Minibinder design against a Clostridium Cas5 family protein

The target is a CRISPR-associated protein of the Cas5 family from Clostridium.

Target sequence: MKFKKIKIISEFAHFKIPYGSKIQSTYEIPPISTVIGIVKNLFYDRNYNLQNVVFGYTFEYKKKTYDIQKIYKDINLTEKALRERYNSDGYWISDVCKIEYLYKPILTIYIDIDKKFTIKEPLNLGKTDCLAKIVEIKDIEIEEKRSVATNQYTSINIGEGVIKRIACDTLYNLNKGIYDINTLLVRENSIFNSKWTISDENKGVFLWQKKEGSLYEF

Starting minibinder: GDDYEARLLEDNDDYILYQMSPDTTQKQIIAFLNDFFDKKGDDIDWLATMWKDDDGNVMIKLRPLN

This is the structural model for those sequences.
Amino acid sequence: MKFKKIKIISEFAHFKIPYGSKIQSTYEIPPISTVIGIVKNLFYDRNYNLQNVVFGYTFEYKKKTYDIQKIYKDINLTEKALRERYNSDGYWISDVCKIEYLYKPILTIYIDIDKKFTIKEPLNLGKTDCLAKIVEIKDIEIEEKRSVATNQYTSINIGEGVIKRIACDTLYNLNKGIYDINTLLVRENSIFNSKWTISDENKGVFLWQKKEGSLYEF
Amino acid sequence: GDDYEARLLEDNDDYILYQMSPDTTQKQIIAFLNDFFDKKGDDIDWLATMWKDDDGNVMIKLRPLN
Repeated sequence: MKFKKIKIISEFAHFKIPYGSKIQSTYEIPPISTVIGIVKNLFYDRNYNLQNVVFGYTFEYKKKTYDIQKIYKDINLTEKALRERYNSDGYWISDVCKIEYLYKPILTIYIDIDKKFTIKEPLNLGKTDCLAKIVEIKDIEIEEKRSVATNQYTSINIGEGVIKRIACDTLYNLNKGIYDINTLLVRENSIFNSKWTISDENKGVFLWQKKEGSLYEF
Repeated sequence: GDDYEARLLEDNDDYILYQMSPDTTQKQIIAFLNDFFDKKGDDIDWLATMWKDDDGNVMIKLRPLN
């Protein structure tokens, strides 16, 4: 099967986990919805539905690191409003936030799409300050052949890794006029025996097929 | 979601253990896990071990990580 290989690098990545306030943690593998968002940015406008597209991705980084940022609360308030709201001398109230980053990330996307390359917005790996660039685009073959795969999300029936619920797609809801977020149960596998092999690289990739706002093992 | 029955066998600081009937489908396991995460939240990682016991029951052991 013919696929496009798209290799993307950055200095840092951050795929926000939505729960913490003082420690902003990152997923160590980009959620599927993040990868779909990157693809939509590269090939077409944001409203195009990737129905029936087959895709997979690999991700690696050198290390997890941290940055410490000072956050000012209600920065648009006047000194009078700050005194009234926080019983303070008119200074902004600040807090310290620890942010996880993935250093020297490499994202490689494999997608069965024959569309013209079109960039409409800056490319980033999660957080907007994690600017990224494409370093390789080429046509490759993926074949049905068992091989070792690493550091990927799979269906829950594969491997013995952690089960997570991640965002898999974001669809515009015509009835509500807003975007819906769909989620998927996945297993995070550090190593597994893949059904699919990237022919030139002799390494495994897990392939998803996008159908009706969800994803299925291909 | 899909109708399923899951019997809680153990709930302690180390793990939670459930038993489902031998005829439980994968679609029902997914429905159960979605309900489990709805109750527990997505802020904790869970290691899931699944096996069949001597009677063919589906066993699901969930260990919180951190």

All structures and outcomes here come from computational prediction, not measurement, and real binding may differ.

1. The first variant makes the changes D42F and D45R in a binder loop. D42 hydrogen bonds to target Y19 and forms a salt bridge with target R165, while D45 lies against target V162 and pairs with target K164. The variant comes out behind the starting design in the prediction, with no reliable placement on the target. Removing both acids and putting an arginine near these basic residues probably spoils the charge match.

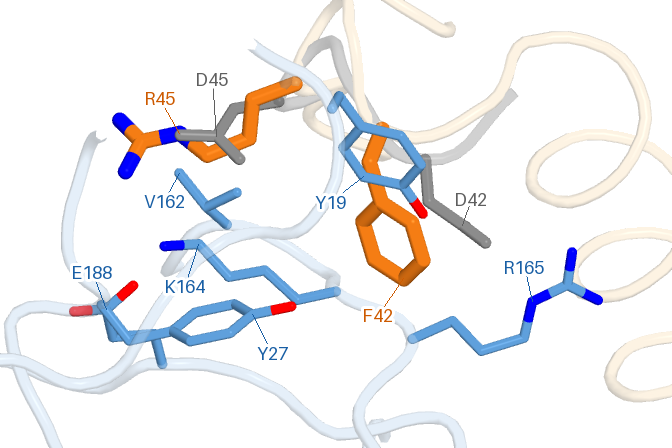
D42F and D45R near target Y19, K164 and R165, overlaid on the earlier pose, with old side chains gray, new ones orange and target residues blue. The close-ups each come from a single predicted structure, whose polar contacts are dashed; some don't hold up in repeat predictions, and the text doesn't count them.

2. L33Y and F37R alter the binder's first helix, where L33 rests on target L185 and F37 covers target I163 and L185. This pair also falls behind, and its binding mode is uncertain. A hydroxyl and a positive charge are likely poor partners for that greasy patch.

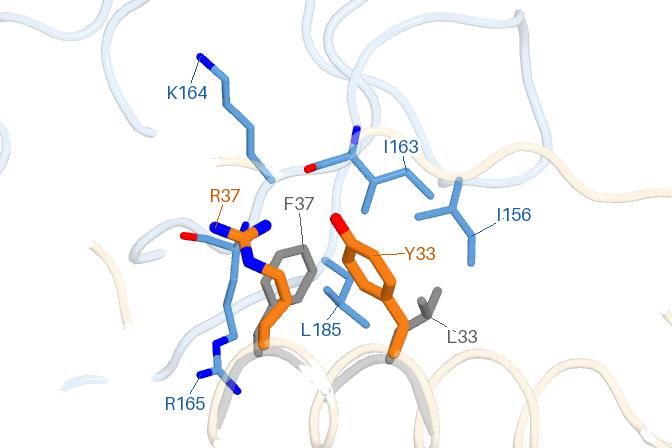
L33Y and F37R, overlaid on the earlier pose, near target I156, I163 and L185.

3. Q26M replaces a helix residue that only grazes target I156 and N157, and F37Y adds a hydroxyl to the ring over target I163 and L185. The starting design stays ahead. The model cannot place the variant with confidence, so neither change can be singled out.

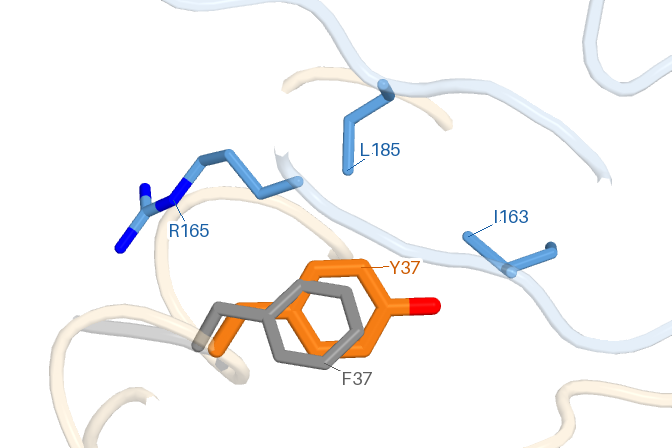
F37Y, overlaid on the earlier pose, with target I163, R165 and L185.

4. Q26E and L65R put charges at the edges of the interface, where binder Q26 brushes target I156 and N157 and binder L65 brushes target V162. The prediction puts this variant behind, without a dependable docking arrangement. Such light original contacts do little to explain the result.

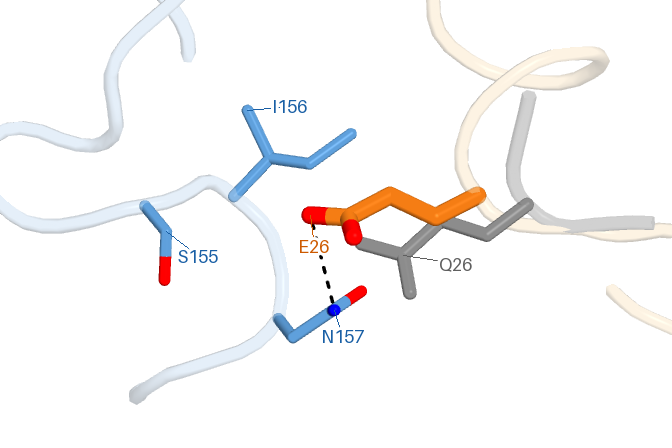
Q26E beside target S155, I156 and N157.

5. F37E swaps the binder ring on target I163 and L185 for an acid, and D43W enlarges a loop residue that leans on target Y19. The variant comes out behind, and its position on the target is unresolved. Setting a carboxylate against hydrophobic side chains is a plausible cost, though the tryptophan may contribute.

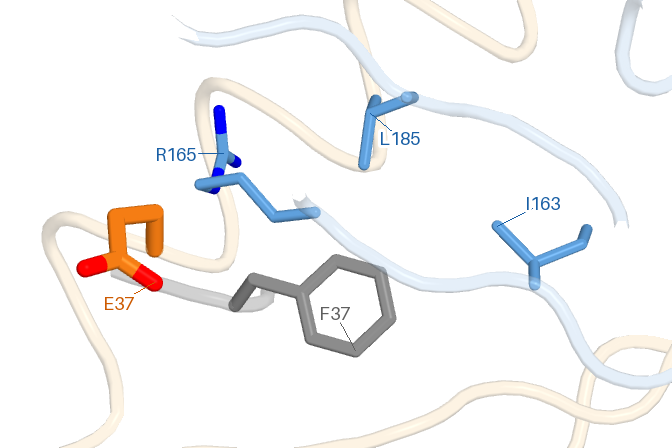
F37E with target I163, R165 and L185.

6. D43E lengthens the binder acid next to target Y19, and K52Y replaces a lysine on the binder's third strand that has no steady target contact. This variant comes out far ahead in the prediction and becomes the running best. E43 still meets target Y19, and Y52 now lies against target I158. Elsewhere, binder Q26 gains a hydrogen bond to the backbone of target I156, and binder L33 reaches target I156 and I163. Binder I30 leaves target L185, D42 keeps its salt bridge but loses its packing against target R165, and A48 loses a backbone hydrogen bond to target R187. The new aromatic contact may help seat the strand, but the two changes are not tested separately.

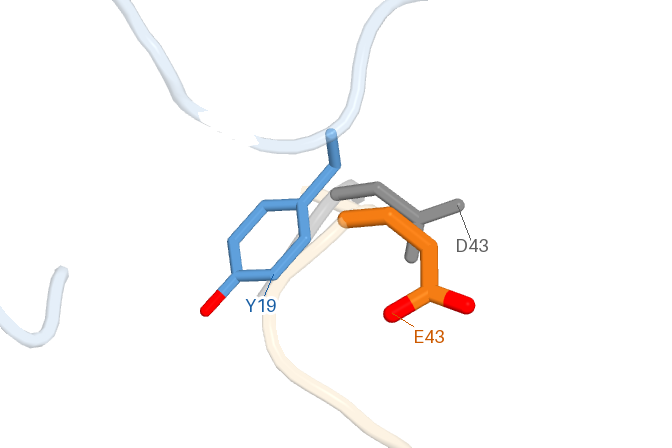
D43E next to target Y19.

7. K40M changes a helix residue with no steady target contact. A48L enlarges a strand residue that touches target I163 and shares a backbone hydrogen bond with target G161. The pair comes out ahead, and this new running best carries D43E, K52Y, K40M and A48L. L48 keeps the alanine's contacts, M40 stays clear of the target, and binder L33 no longer reaches target I163. Leucine may fill the space beside I163 more fully, although the contacts alone do not explain the gain and M40 could act through the binder's fold.

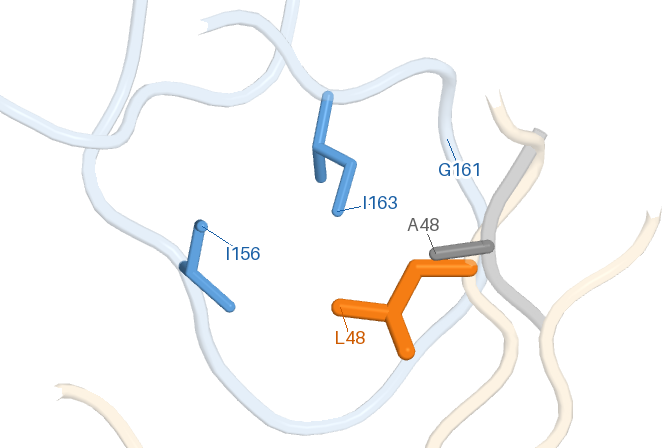
A48L among target I156, G161 and I163.

8. N34K and F37Y both sit on the binder helix, where N34 touches target L185 and F37 spans target I163, R165 and L185. The variant ends up behind the running best. K34 still touches L185, while Y37 keeps I163 and hydrogen bonds to its backbone but loses R165 and L185. The new bond may not repay the lost packing, and the lysine also adds positive charge near target R165.

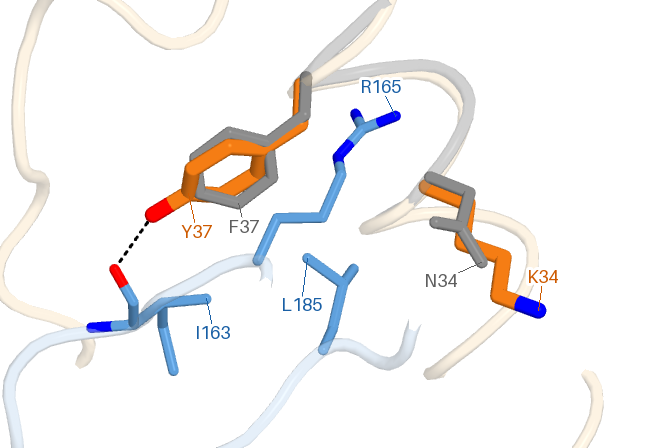
F37Y and N34K with target I163, R165 and L185.

9. L47S and T49E change the binder strand. L47 lies across target E160, G161 and V162, and T49 touches and hydrogen bonds to E160. The prediction places the variant behind. S47 only skims those target residues, E49 brings its negative charge close to E160, and binder L33 loses target I156. Thinner packing and charge repulsion are both likely costs.

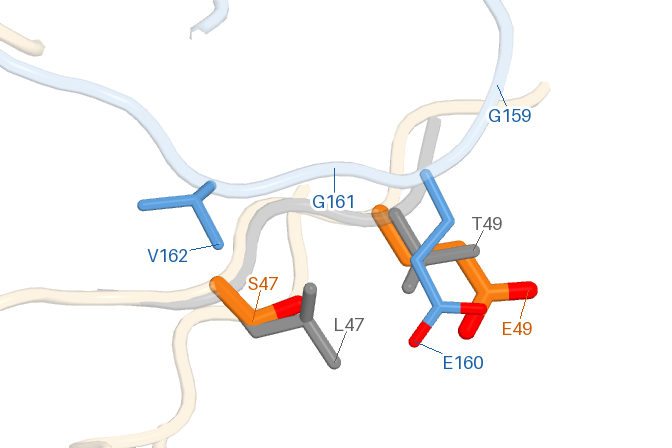
L47S and T49E opposite target E160, G161 and V162.

10. D45E extends the binder acid that contacts target V162 and K164, and L47F puts a ring where leucine covers target E160 to V162. The result is about level with the running best, so neither change is kept. E45 retains the salt bridge and now lies against K164 instead of V162. F47 covers the same stretch as leucine, and binder T49 loses its hydrogen bond to E160. Preserving charge at one position and bulk at the other appears to be enough.

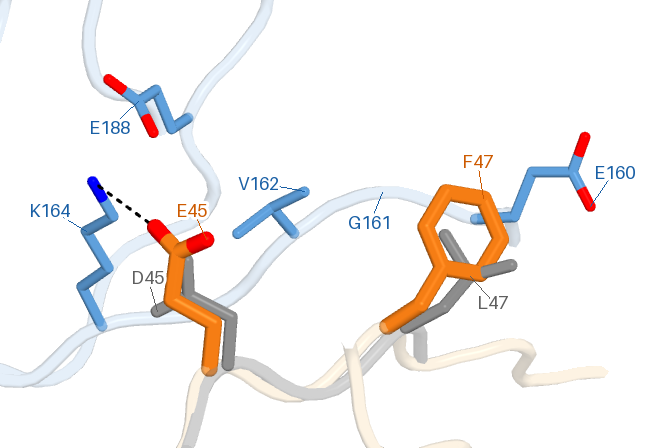
L47F and D45E with target E160, G161, V162 and K164.

11. L48F and T49Y place two aromatics on the binder strand. L48 contacts target I163 and the backbone of G161, and T49 hydrogen bonds to target E160. This variant comes out far behind. F48 keeps the leucine's contacts and adds target I156, while Y49 touches E160 without the hydrogen bond. That bond also disappears in variant 10 at no evident net cost, so crowding by the larger side chains seems a likelier explanation.

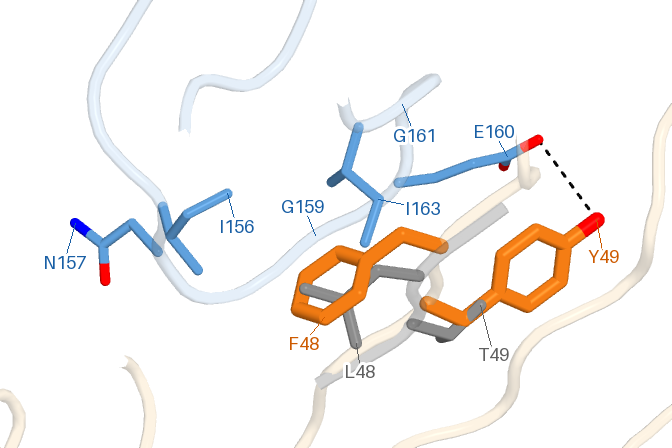
L48F and T49Y with target I156, E160, G161 and I163.

12. D42N neutralizes a binder acid that touches target Y19 and pairs with target R165, and L47R replaces the leucine over target E160 to V162. The variant finishes roughly even, and the running best stands. N42 keeps Y19 but loses the salt bridge, while R47 forms one with E160 and gives up G161 and V162. Binder N34 gains a hydrogen bond to the backbone of target R165, F37 loses touch with R165, and T49 loses its bond to E160. The new salt bridge may offset the lost one.

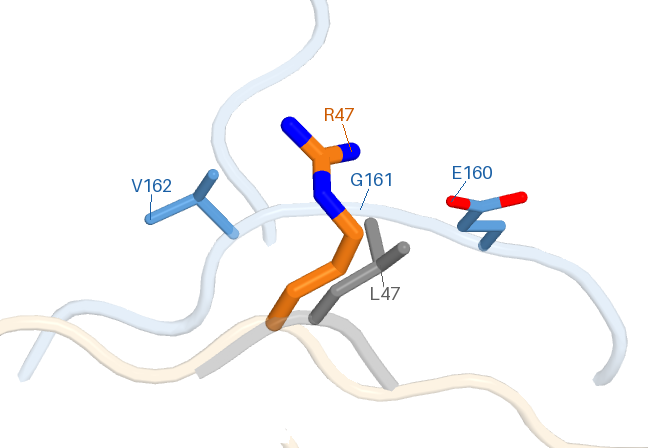
L47R facing target E160, G161 and V162.

13. F37Y alters the binder ring over target I163, R165 and L185, this time with W46N, at a strand position whose backbone pairs with target I163. The prediction leaves this variant far behind and gives it no trustworthy placement. Tyrosine at 37 has accompanied a loss each time, and asparagine, a poor strand former, may further unsettle the pairing.

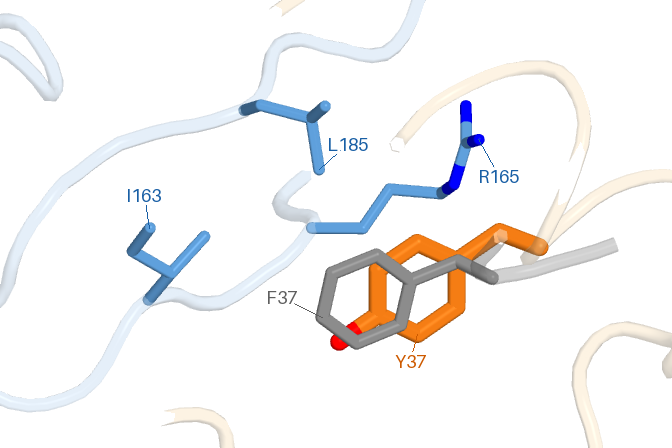
F37Y beside target I163, R165 and L185.

14. L33Y enlarges the helix residue resting on target I156, and D38E lengthens a binder acid that pairs with target R165. The running best remains far ahead, and the variant has no well-defined bound arrangement. Since D38E preserves charge and L33Y also appears in the unsuccessful variant 2, the tyrosine is the likelier cause, though neither change is isolated.

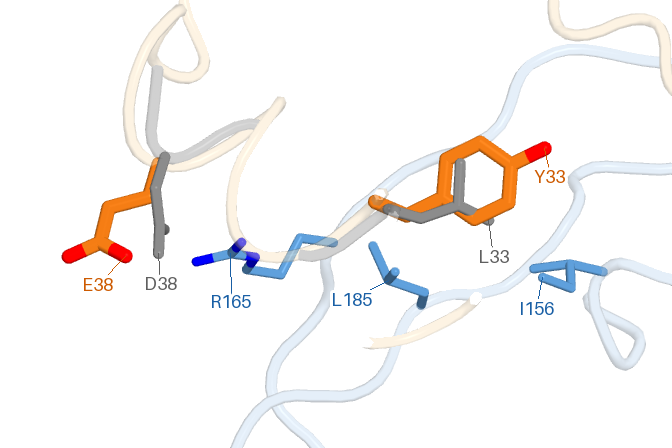
L33Y and D38E with target I156, R165 and L185.

15. L48F is paired with M50L. Binder L48 contacts target G161 and I163, while M50 lies against target N157 and I158 and shares a backbone hydrogen bond with G159. The variant comes out far behind in the prediction. Both backbone bonds survive and F48 again reaches target I156, but L50 loses N157 and binder L47 loses target V162. Two large losses with L48F suggest that a ring is too bulky here, although each involves a second change.

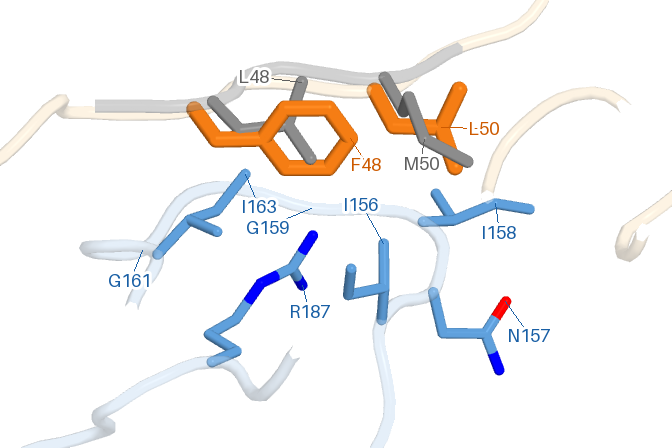
L48F and M50L with target I156, N157, I158, G161 and I163.

16. W46I and W51R replace two tryptophans on the binder strand. W46 meets target I163 through its backbone, and W51 only grazes target I158. The variant comes out about level and is not carried forward. I46 keeps the backbone bond and adds side-chain contact with I163, while R51 remains marginal. Binder I30 regains target L185, N34 bonds to the backbone of target R165, and F37 reaches target K164. These extra contacts bring no net gain, and neither tryptophan seems essential.

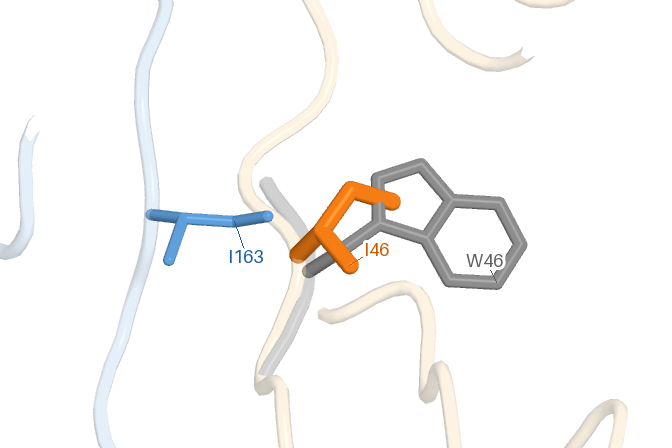
W46I next to target I163.

The best design overall is variant 7, with K40M, D43E, A48L and K52Y. It comes out far ahead of the start, and its interface is predicted with confidence.

Final minibinder: GDDYEARLLEDNDDYILYQMSPDTTQKQIIAFLNDFFDKMGDEIDWLLTMWYDDDGNVMIKLRPLN

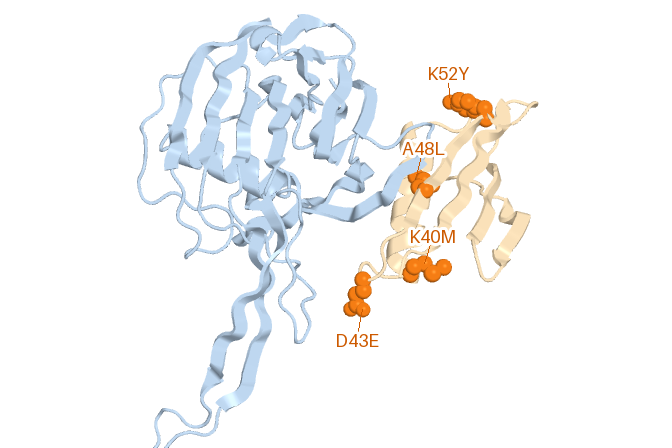
The final complex, with the target pale blue, the binder pale orange and side chains that differ from the start shown as orange spheres.

The predictions favor a binder strand whose backbone at 46, 48 and 50 pairs with target I163, G161 and G159. Along it, they favor a strand-forming residue at 46, leucine at 48, methionine at 50 and tyrosine at 52 against target I158. Position 47 accepts leucine, phenylalanine or arginine, and threonine suits 49 opposite target E160. On the helix, they favor F37 over target I163 and L185, L33 against target I156, and Q26 bonding to the I156 backbone. Binder acids at 38, 42 and 45 complement target R165 and K164, although the one at 42 may be replaceable, and E43 sits against target Y19.

The predictions disfavor polar or charged replacements for binder F37, tyrosine at 33, phenylalanine at 48, serine at 47 combined with an acid at 49, and loss of the acids at 42 and 45 together. Every variant combines two changes, so these single-position preferences are inferences.